The binder covers a largely helical surface of a hemerythrin domain-containing protein from Mesorhizobium, where aliphatic and aromatic side chains lie among charged ones. It is a 66-residue minibinder that lays two helices across this surface. All structures and binding outcomes described here come from computational prediction, not from measurement.

Target sequence: MADQLPNVDRLQCLNLANSIVPLTRDVHRYEETVVFPAYEAALTMAKASLSSVTRLRAEHIEDECFAGEVTEALLAIGHGEGTENAEAVGFMLRGFFESLRRHIAFEREHLLPRIGIDE

Starting binder sequence: MSRSKSKRRRRIIYEVLIKYLKEFIESQLEIYKRLVKRDPNPPDKDIKKFKQAIKTLIKILDDLEI

Predicted complex (target, then binder):
Amino acid sequence: MADQLPNVDRLQCLNLANSIVPLTRDVHRYEETVVFPAYEAALTMAKASLSSVTRLRAEHIEDECFAGEVTEALLAIGHGEGTENAEAVGFMLRGFFESLRRHIAFEREHLLPRIGIDE
Amino acid sequence: MSRSKSKRRRRIIYEVLIKYLKEFIESQLEIYKRLVKRDPNPPDKDIKKFKQAIKTLIKILDDLEI
């Protein structure tokens, strides 16, 4: 066993890695069963297209797969396995977060006004 | 076993993940707060799991920020 002081960074990586996929799925389930139906109802009342709901659901599937890839990288690092290419891991993480940002930006810009307003 | 590269990689991942997960949490809390204003007590198991998931993420991020 490696003799490291402090080991907080490694333990934190493992803790985070083990949490990403389950937490992402729990948030996505909440959105799909609570948030998206409220958004769909608002879109229907406004006679607007429901295509954005289909897009958001597809993004959940893609982002869960992406979260799995991130988890694998974090577990390797947390178990003391060096990765050969820090730039490749960094590039993967930026891709994951850009996808997440686009999803969140759409929700903030288009979904929130319809579910949080007196309509 | 720890190597110089492994420590640097953990630090890079740590800093990037904290920044973006904070944005994710803020967005999800904003959505939740608006829904609670419409229905203050929705007794749904998915809402329960969501609240637990957000609390867990906040705790993990607090632990990571030293």
């Amino acid at each position: 066993m490696a003799d490291q002081l402090p080991n907080v960074d490694r333990l934190q990586c493992l803790n985070l890695a083990n949490s990403i996929v389950p937490l992402t799925r729990d948030v996505h389930r909440y959105e799909e069963t609570v948030v998206f139906p409220a958004y769909e109802a608002a879109l229907t009342m406004a006679k607007a297209s429901l295509s954005s709901v289909t897009r958001l659901r597809a993004e959940h599937i893609e982002d869960e797969c992406f979260a799995g890839e991130v988890t694998e990288a974090l577990l390797a690092i947390g178990h003391g396995e060096g990765t050969e290419n820090a730039e490749a891991v960094g590039f993967m993480l930026r891709g994951f977060f850009e996808s997440l940002r686009r999803h969140i930006a759409f929700e903030r810009e288009h979904l929130l006004p319809r579910i949080g307003i007196d309509e | 076993m720890s190597r110089s590269k492994s420590k640097r990689r953990r630090r890079i991942i740590y800093e990037v993940l904290i920044k973006y997960l904070k944005e994710f949490i803020e967005s999800q809390l904003e959505i939740y707060k608006r829904l609670v204003k419409r229905d203050p007590n929705p007794p749904d198991k998915d809402i329960k799991k969501f609240k637990q998931a957000i609390k867990t993420l906040i705790k993990i991020l607090d632990d990571l920020e030293i």

Each variant is made from the current lead, the best design so far, beginning with the starting binder.

## Variant 1: F50H and I60S

The predicted outcome of F50H with I60S, both in helix 2, is a loss in target engagement. In the lead, Phe50 rests against the target's Val27 and Tyr30, and Ile60 against its Leu16. With polar replacements, the binder cannot be placed reliably. Lost hydrophobic packing is a plausible cause, though neither swap can be blamed individually. Both are dropped.

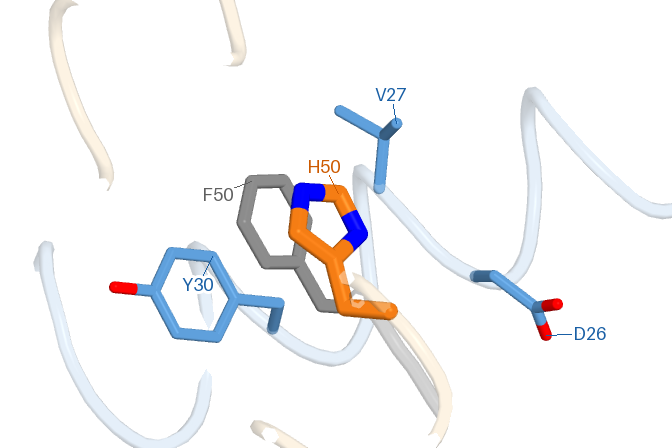
F50H beside target Asp26, Val27 and Tyr30, with the old side chain in gray, the new one in orange and target residues in blue. These views use one predicted model apiece and draw its polar contacts as dashes; the description keeps to bonds found in a majority of the models.

## Variant 2: L57R

The L57R variant is predicted to be a worse binder than the current lead. Leu57, in helix 2, sits against the target's Leu23, whereas the arginine variant has no dependable binding position. A long, charged side chain probably suits this leucine contact poorly, since burying a charge costs favorable interactions with water. Leu57 stays.

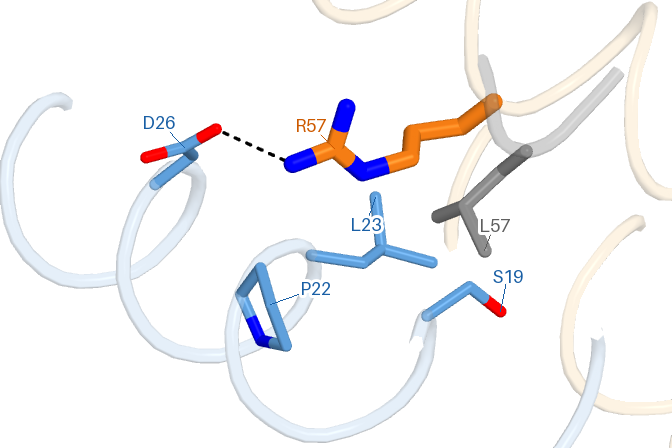
L57R with target Ser19, Pro22, Leu23 and Asp26.

## Variant 3: L17I and R34K

With L17I and R34K in helix 1, the binder ranks above the current lead in predicted binding. Leu17 touches the target's Leu16, Leu74 and Phe97; Ile17 keeps Leu74 and Phe97 but trades Leu16 for Val70 and Leu93. Lys34 retains arginine's packing against target Leu112 and Gly116, without its hydrogen bond to the Leu112 backbone. Isoleucine's branching may fit the nonpolar patch better, but the effects are not separated. Both swaps are carried forward.

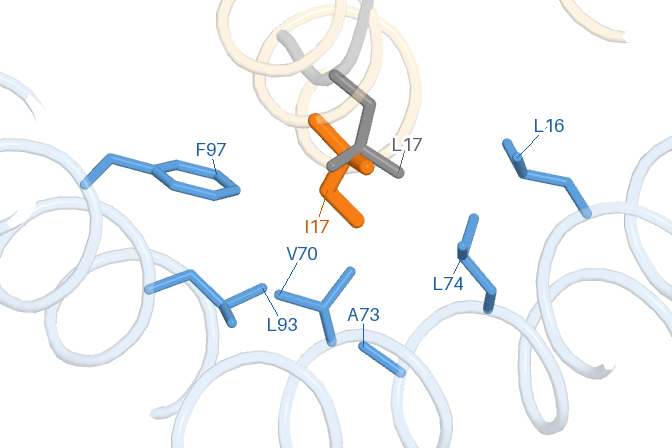
L17I among target Leu16, Val70, Ala73, Leu74, Leu93 and Phe97.

## Variant 4: S27L

Against the current lead, the S27L variant wins on predicted affinity. Ser27, in helix 1, touches the target's Ile104, and leucine extends that contact to Arg108. Arginine has a hydrocarbon stem below its charged tip, so leucine can plausibly bury nonpolar surface against both neighbors. The binder's Phe24 also regains contact with Ile104. This variant becomes the lead.

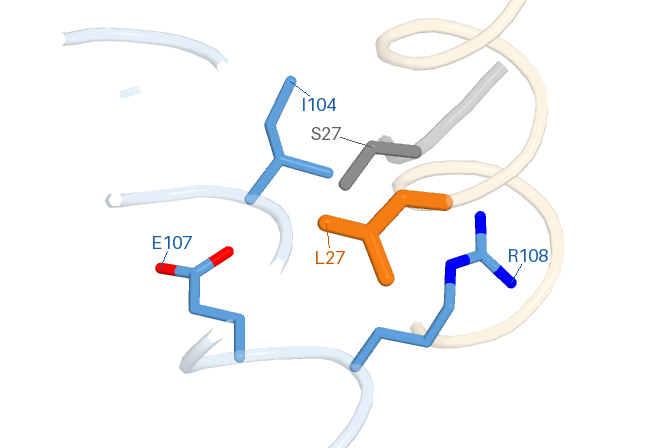
S27L beside target Ile104, Glu107 and Arg108.

## Variant 5: Y20H

After Y20H, the binder is expected to bind more loosely. Both tyrosine and histidine at this helix 1 position lie against the target's Phe97, although the binder's Val16 loses its contact with that ring. The smaller, more polar histidine may cover the aromatic patch less well: keeping a partner need not mean keeping the quality of the contact. Tyr20 stays.

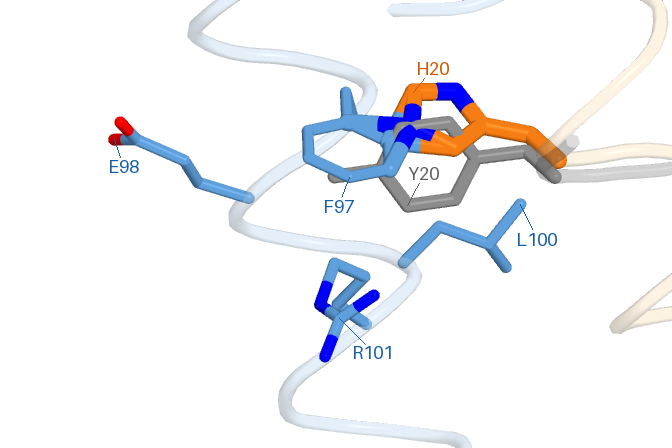
Y20H with target Phe97, Glu98, Leu100 and Arg101.

## Variant 6: Y14M

The binder with Y14M is predicted to outbind the current lead. Tyr14, in helix 1, forms a hydrogen bond to the backbone of target Asp9; Met14 instead settles against Cys13. Elsewhere, binder Ile17, Phe50 and Ala53 pick up target Leu74, Val27 and Leu23, respectively. The flexible methionine may let both helices seat more comfortably. The swap is kept.

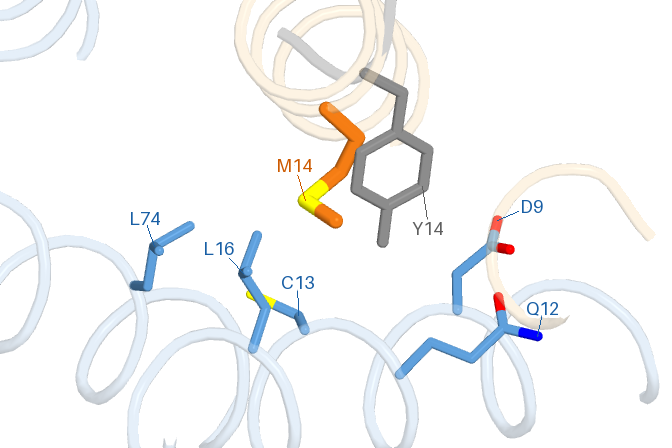
Y14M near target Asp9, Gln12, Cys13, Leu16 and Leu74.

## Variant 7: E26K and Q28M

The computed outcome of E26K with Q28M is essentially no change in engagement. In helix 1, residue 26 only grazes the target's Arg108, whichever charge it carries. Met28 preserves glutamine's packing against target Val27 and Glu31 but gives up the hydrogen bond to Glu31. Either both swaps matter little or their effects cancel. Neither is kept.

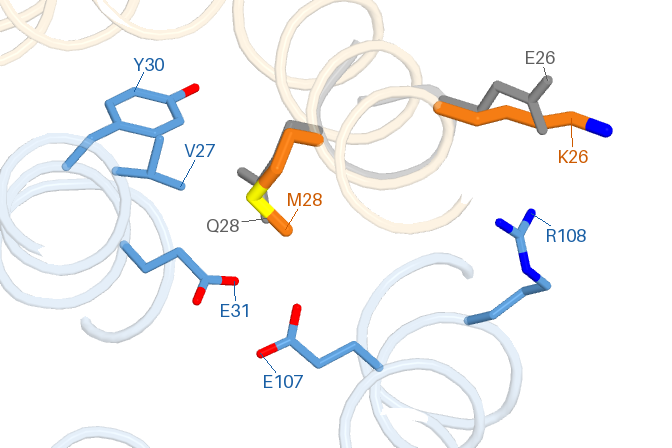
Q28M and E26K with target Val27, Tyr30, Glu31, Glu107 and Arg108.

## Variant 8: R10E

The R10E variant is modelled as a better binder than the current lead. The binder's Arg10, in helix 1, touches target Ile77 but also lies close to the target's own Arg10. Glutamate keeps the Ile77 contact and removes this pairing of positive charges. No new salt bridge appears, so relief of repulsion is the likelier explanation. Glu10 joins the lead.

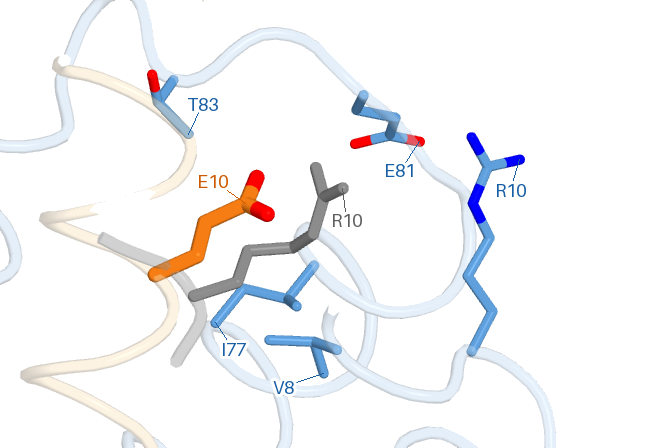
R10E near target Val8, Arg10, Ile77, Glu81 and Thr83.

## Variant 9: I47V and F50L

With I47V and F50L, the binder ranks far below the current lead in predicted binding. In helix 2, Ile47 meets the target's Tyr30 and Val34, and Phe50 meets its Val27 and Tyr30. Val47 holds no consistent contact, and Leu50 merely brushes Val27. Both replacements are nonpolar but smaller, suggesting that this patch needs reach and bulk as well as hydrophobicity. The pair is discarded.

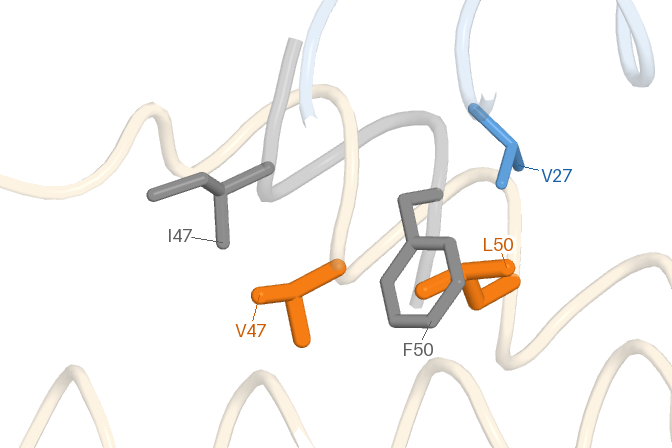
F50L and I47V near target Val27, with the old binder laid onto the new pose.

## Variant 10: L64I

Against the current lead, the L64I variant roughly ties on computed affinity. Either side chain, near the end of helix 2, leans on the target's Gln12. The two isomers differ in branching, to which this site seems fairly indifferent. The lead keeps Leu64.

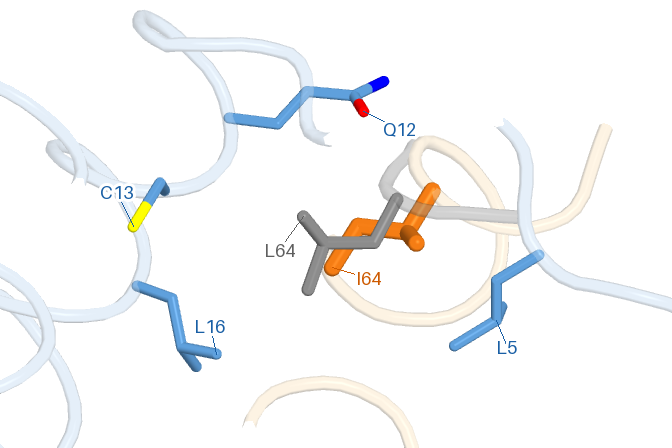
L64I with target Leu5, Gln12, Cys13 and Leu16.

## Variant 11: E23D and F24Q

After E23D and F24Q in helix 1, the binder is expected to bind more tightly. Glu23 forms a salt bridge with target Arg101, whereas the shorter Asp23 only skims Ile104 and Arg108. Phe24 touches target Val27, whereas Gln24 touches Ile104. Losing a salt bridge and an aromatic ring does not itself explain a gain.

The whole binder shifts, however. Its Leu27 reaches target Leu112 and its Lys34 hydrogen-bonds to that residue's backbone, while the early part of helix 1 loses contacts with target Leu74 and Ile77. The benefit may come from this new seating. Both swaps are carried forward, with their separate roles unknown.

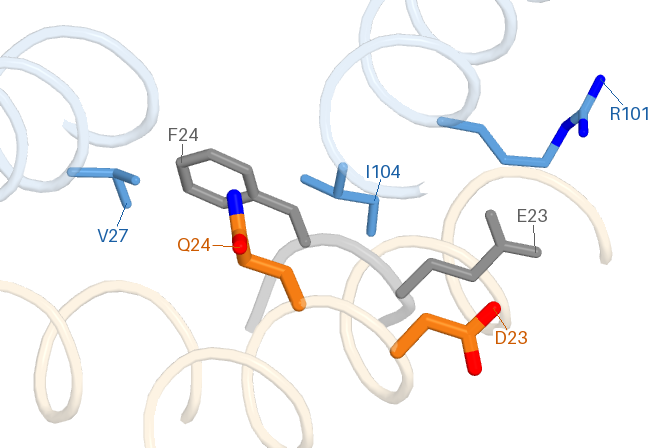
F24Q and E23D with target Val27, Arg101 and Ile104.

## Variant 12: D46M and I60S

The binder with D46M and I60S is predicted to underperform the current lead by a wide margin. In helix 2, Asp46 touches target Val34, while Met46 lies against Asp26, Val27 and Tyr30. Ile60 covers target Ser19 and Leu23, while Ser60 hydrogen-bonds to Gln12, and the binder moves. Both variants containing I60S lose ground, which casts suspicion on it, but neither isolates it. The lead is unchanged.

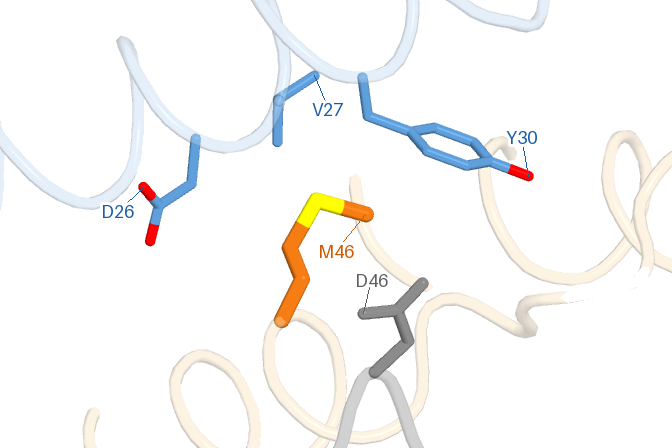
D46M beside target Asp26, Val27 and Tyr30, with the old binder laid onto the new pose.

## Variant 13: Y20H and I31L

The predicted outcome of Y20H with I31L, both in helix 1, is a large loss in engagement. Tyr20 now spans the target's Leu23, Phe97, Leu100, Arg101 and Ile104; histidine retains just Phe97 and Leu100. At position 31, leucine keeps target Val35 but exchanges Leu111 for Leu112 and Ile115 as the binder shifts. Since Y20H is also unfavorable alone, it probably contributes, while the share of I31L is unknown. Neither is kept.

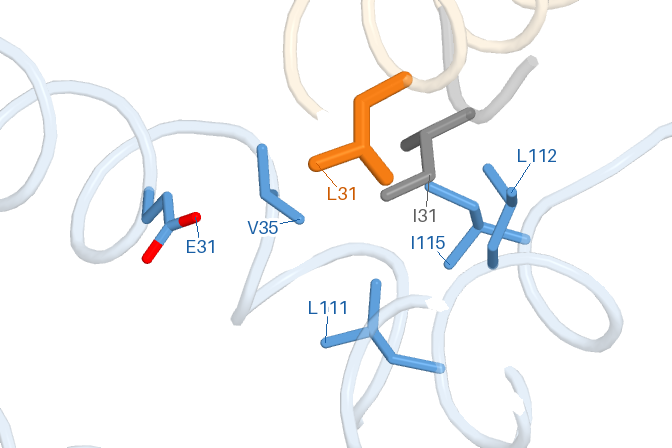
I31L among target Glu31, Val35, Leu111, Leu112 and Ile115.

## Variant 14: F50E

The F50E variant is predicted to be a far worse binder than the current lead. Glutamate still touches the target's Tyr30, as phenylalanine does, but the binder changes position. A carboxylate is presumably a poor substitute for a broad nonpolar face against that ring. This single swap shows the importance of helix 2's Phe50, which the earlier paired swaps could only suggest. Phe50 stays.

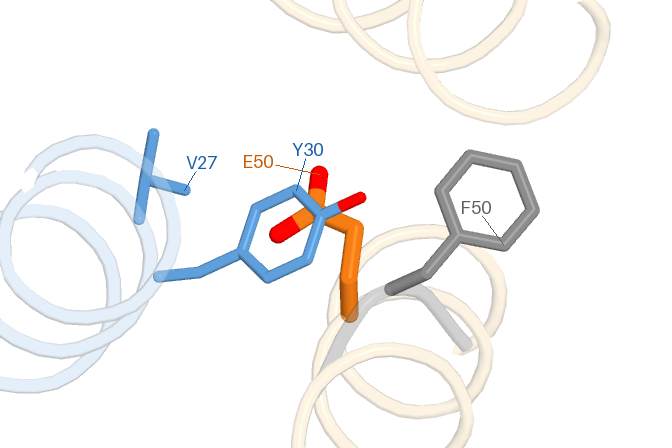
F50E beside target Val27 and Tyr30.

## Variant 15: V16S

With V16S, the binder ranks below the current lead in modelled binding. Val16, in helix 1, makes only glancing contact with target Phe97 and Glu98, and serine scarcely reaches Phe97. Such faint contacts do not explain the result. The effect may be indirect, since binder Ile13 also loses touch with target Gly90. Val16 is retained.

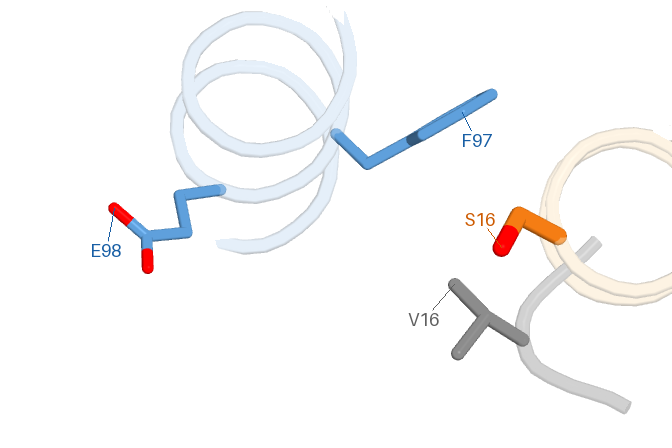
V16S near target Phe97 and Glu98.

## Variant 16: L27P

Against the current lead, the L27P variant loses heavily on predicted affinity. Leu27 nestles among the target's Ile104, Arg108 and Leu112; with proline, no reliable arrangement of the complex emerges. Proline lacks the backbone amide hydrogen that helical hydrogen bonding needs, so it probably distorts helix 1 as well as removing leucine's packing. The swap is dropped.

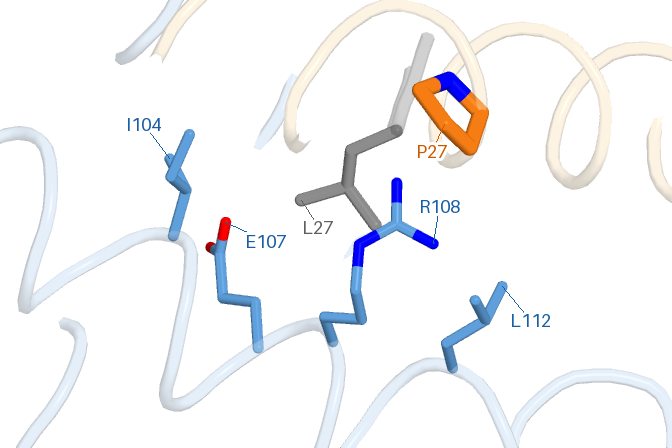
L27P near target Ile104, Glu107, Arg108 and Leu112, with the variant laid onto the earlier design's pose.

## Variant 17: L27M

After L27M, the binder is expected to bind far more loosely. Leucine's seat against target Ile104, Arg108 and Leu112 again gives way to an uncertain placement. Methionine is nonpolar and comfortable in helices, so neither polarity nor helix breaking is a likely cause. Leucine's branched shape may matter, although there are no trustworthy new contacts to confirm this. Leu27 stays.

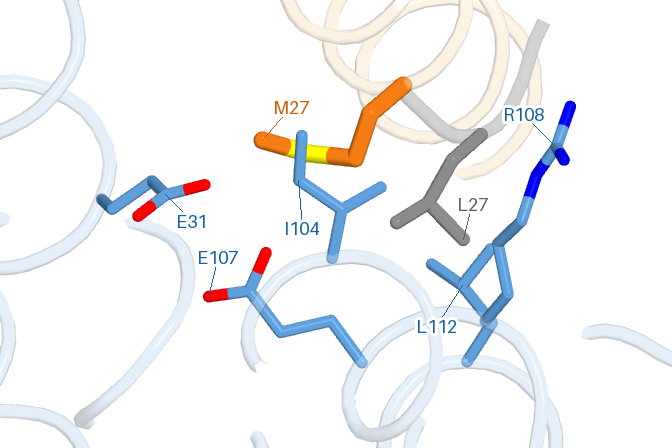
L27M with target Glu31, Ile104, Glu107, Arg108 and Leu112.

## The best design and what the target favors

Variant 11 is the best overall, carrying R10E, Y14M, L17I, E23D, F24Q, S27L and R34K. It is predicted to bind far better than the starting design, and its interface is modelled with confidence.

Final binder sequence: MSRSKSKRRERIIMEVIIKYLKDQIELQLEIYKKLVKRDPNPPDKDIKKFKQAIKTLIKILDDLEI

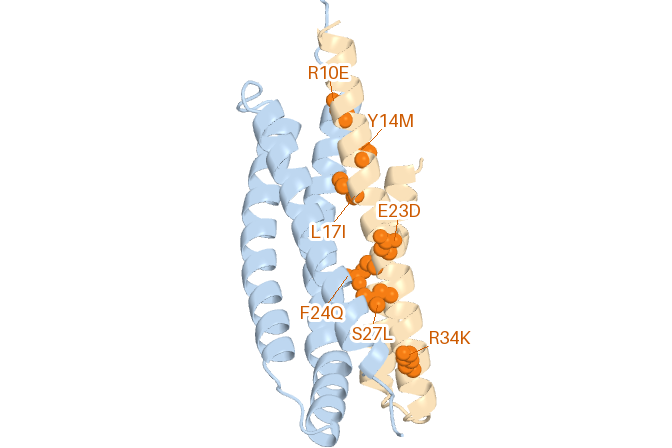
The whole final complex, with the target in pale blue, the binder in pale orange and side chains that differ from the start as orange spheres.

The predictions favor a binder with well-fitted hydrophobic side chains on both helices. The clearest preferences are tyrosine at binder position 20, against the target patch around Phe97; leucine at 27, against target Ile104, Arg108 and Leu112; and phenylalanine at 50, against target Tyr30. Leucine at 57 suits the target's Leu23, and valine is preferred to serine at 16. Isoleucines at 17, 31 and 60 extend the packing, though their evidence comes only from paired swaps.

Early in helix 1, the predictions favor glutamate over arginine at 10 and methionine over tyrosine at 14. Both comparisons precede the shift in seating, which leaves binder Glu10 near the like-charged target Asp9. Aspartate at 23 and glutamine at 24 are favored as a pair. Polar contacts border the final interface, including salt bridges from binder Glu30 to target Arg108 and from binder Arg38 to target Asp118, though no swap tests these.

The changes to avoid, by these predictions, are charges at binder positions 50 and 57, a smaller polar ring at 20, and trimming 47 and 50 together. At 27, avoid proline, and do not assume that another hydrophobic side chain can stand in for leucine.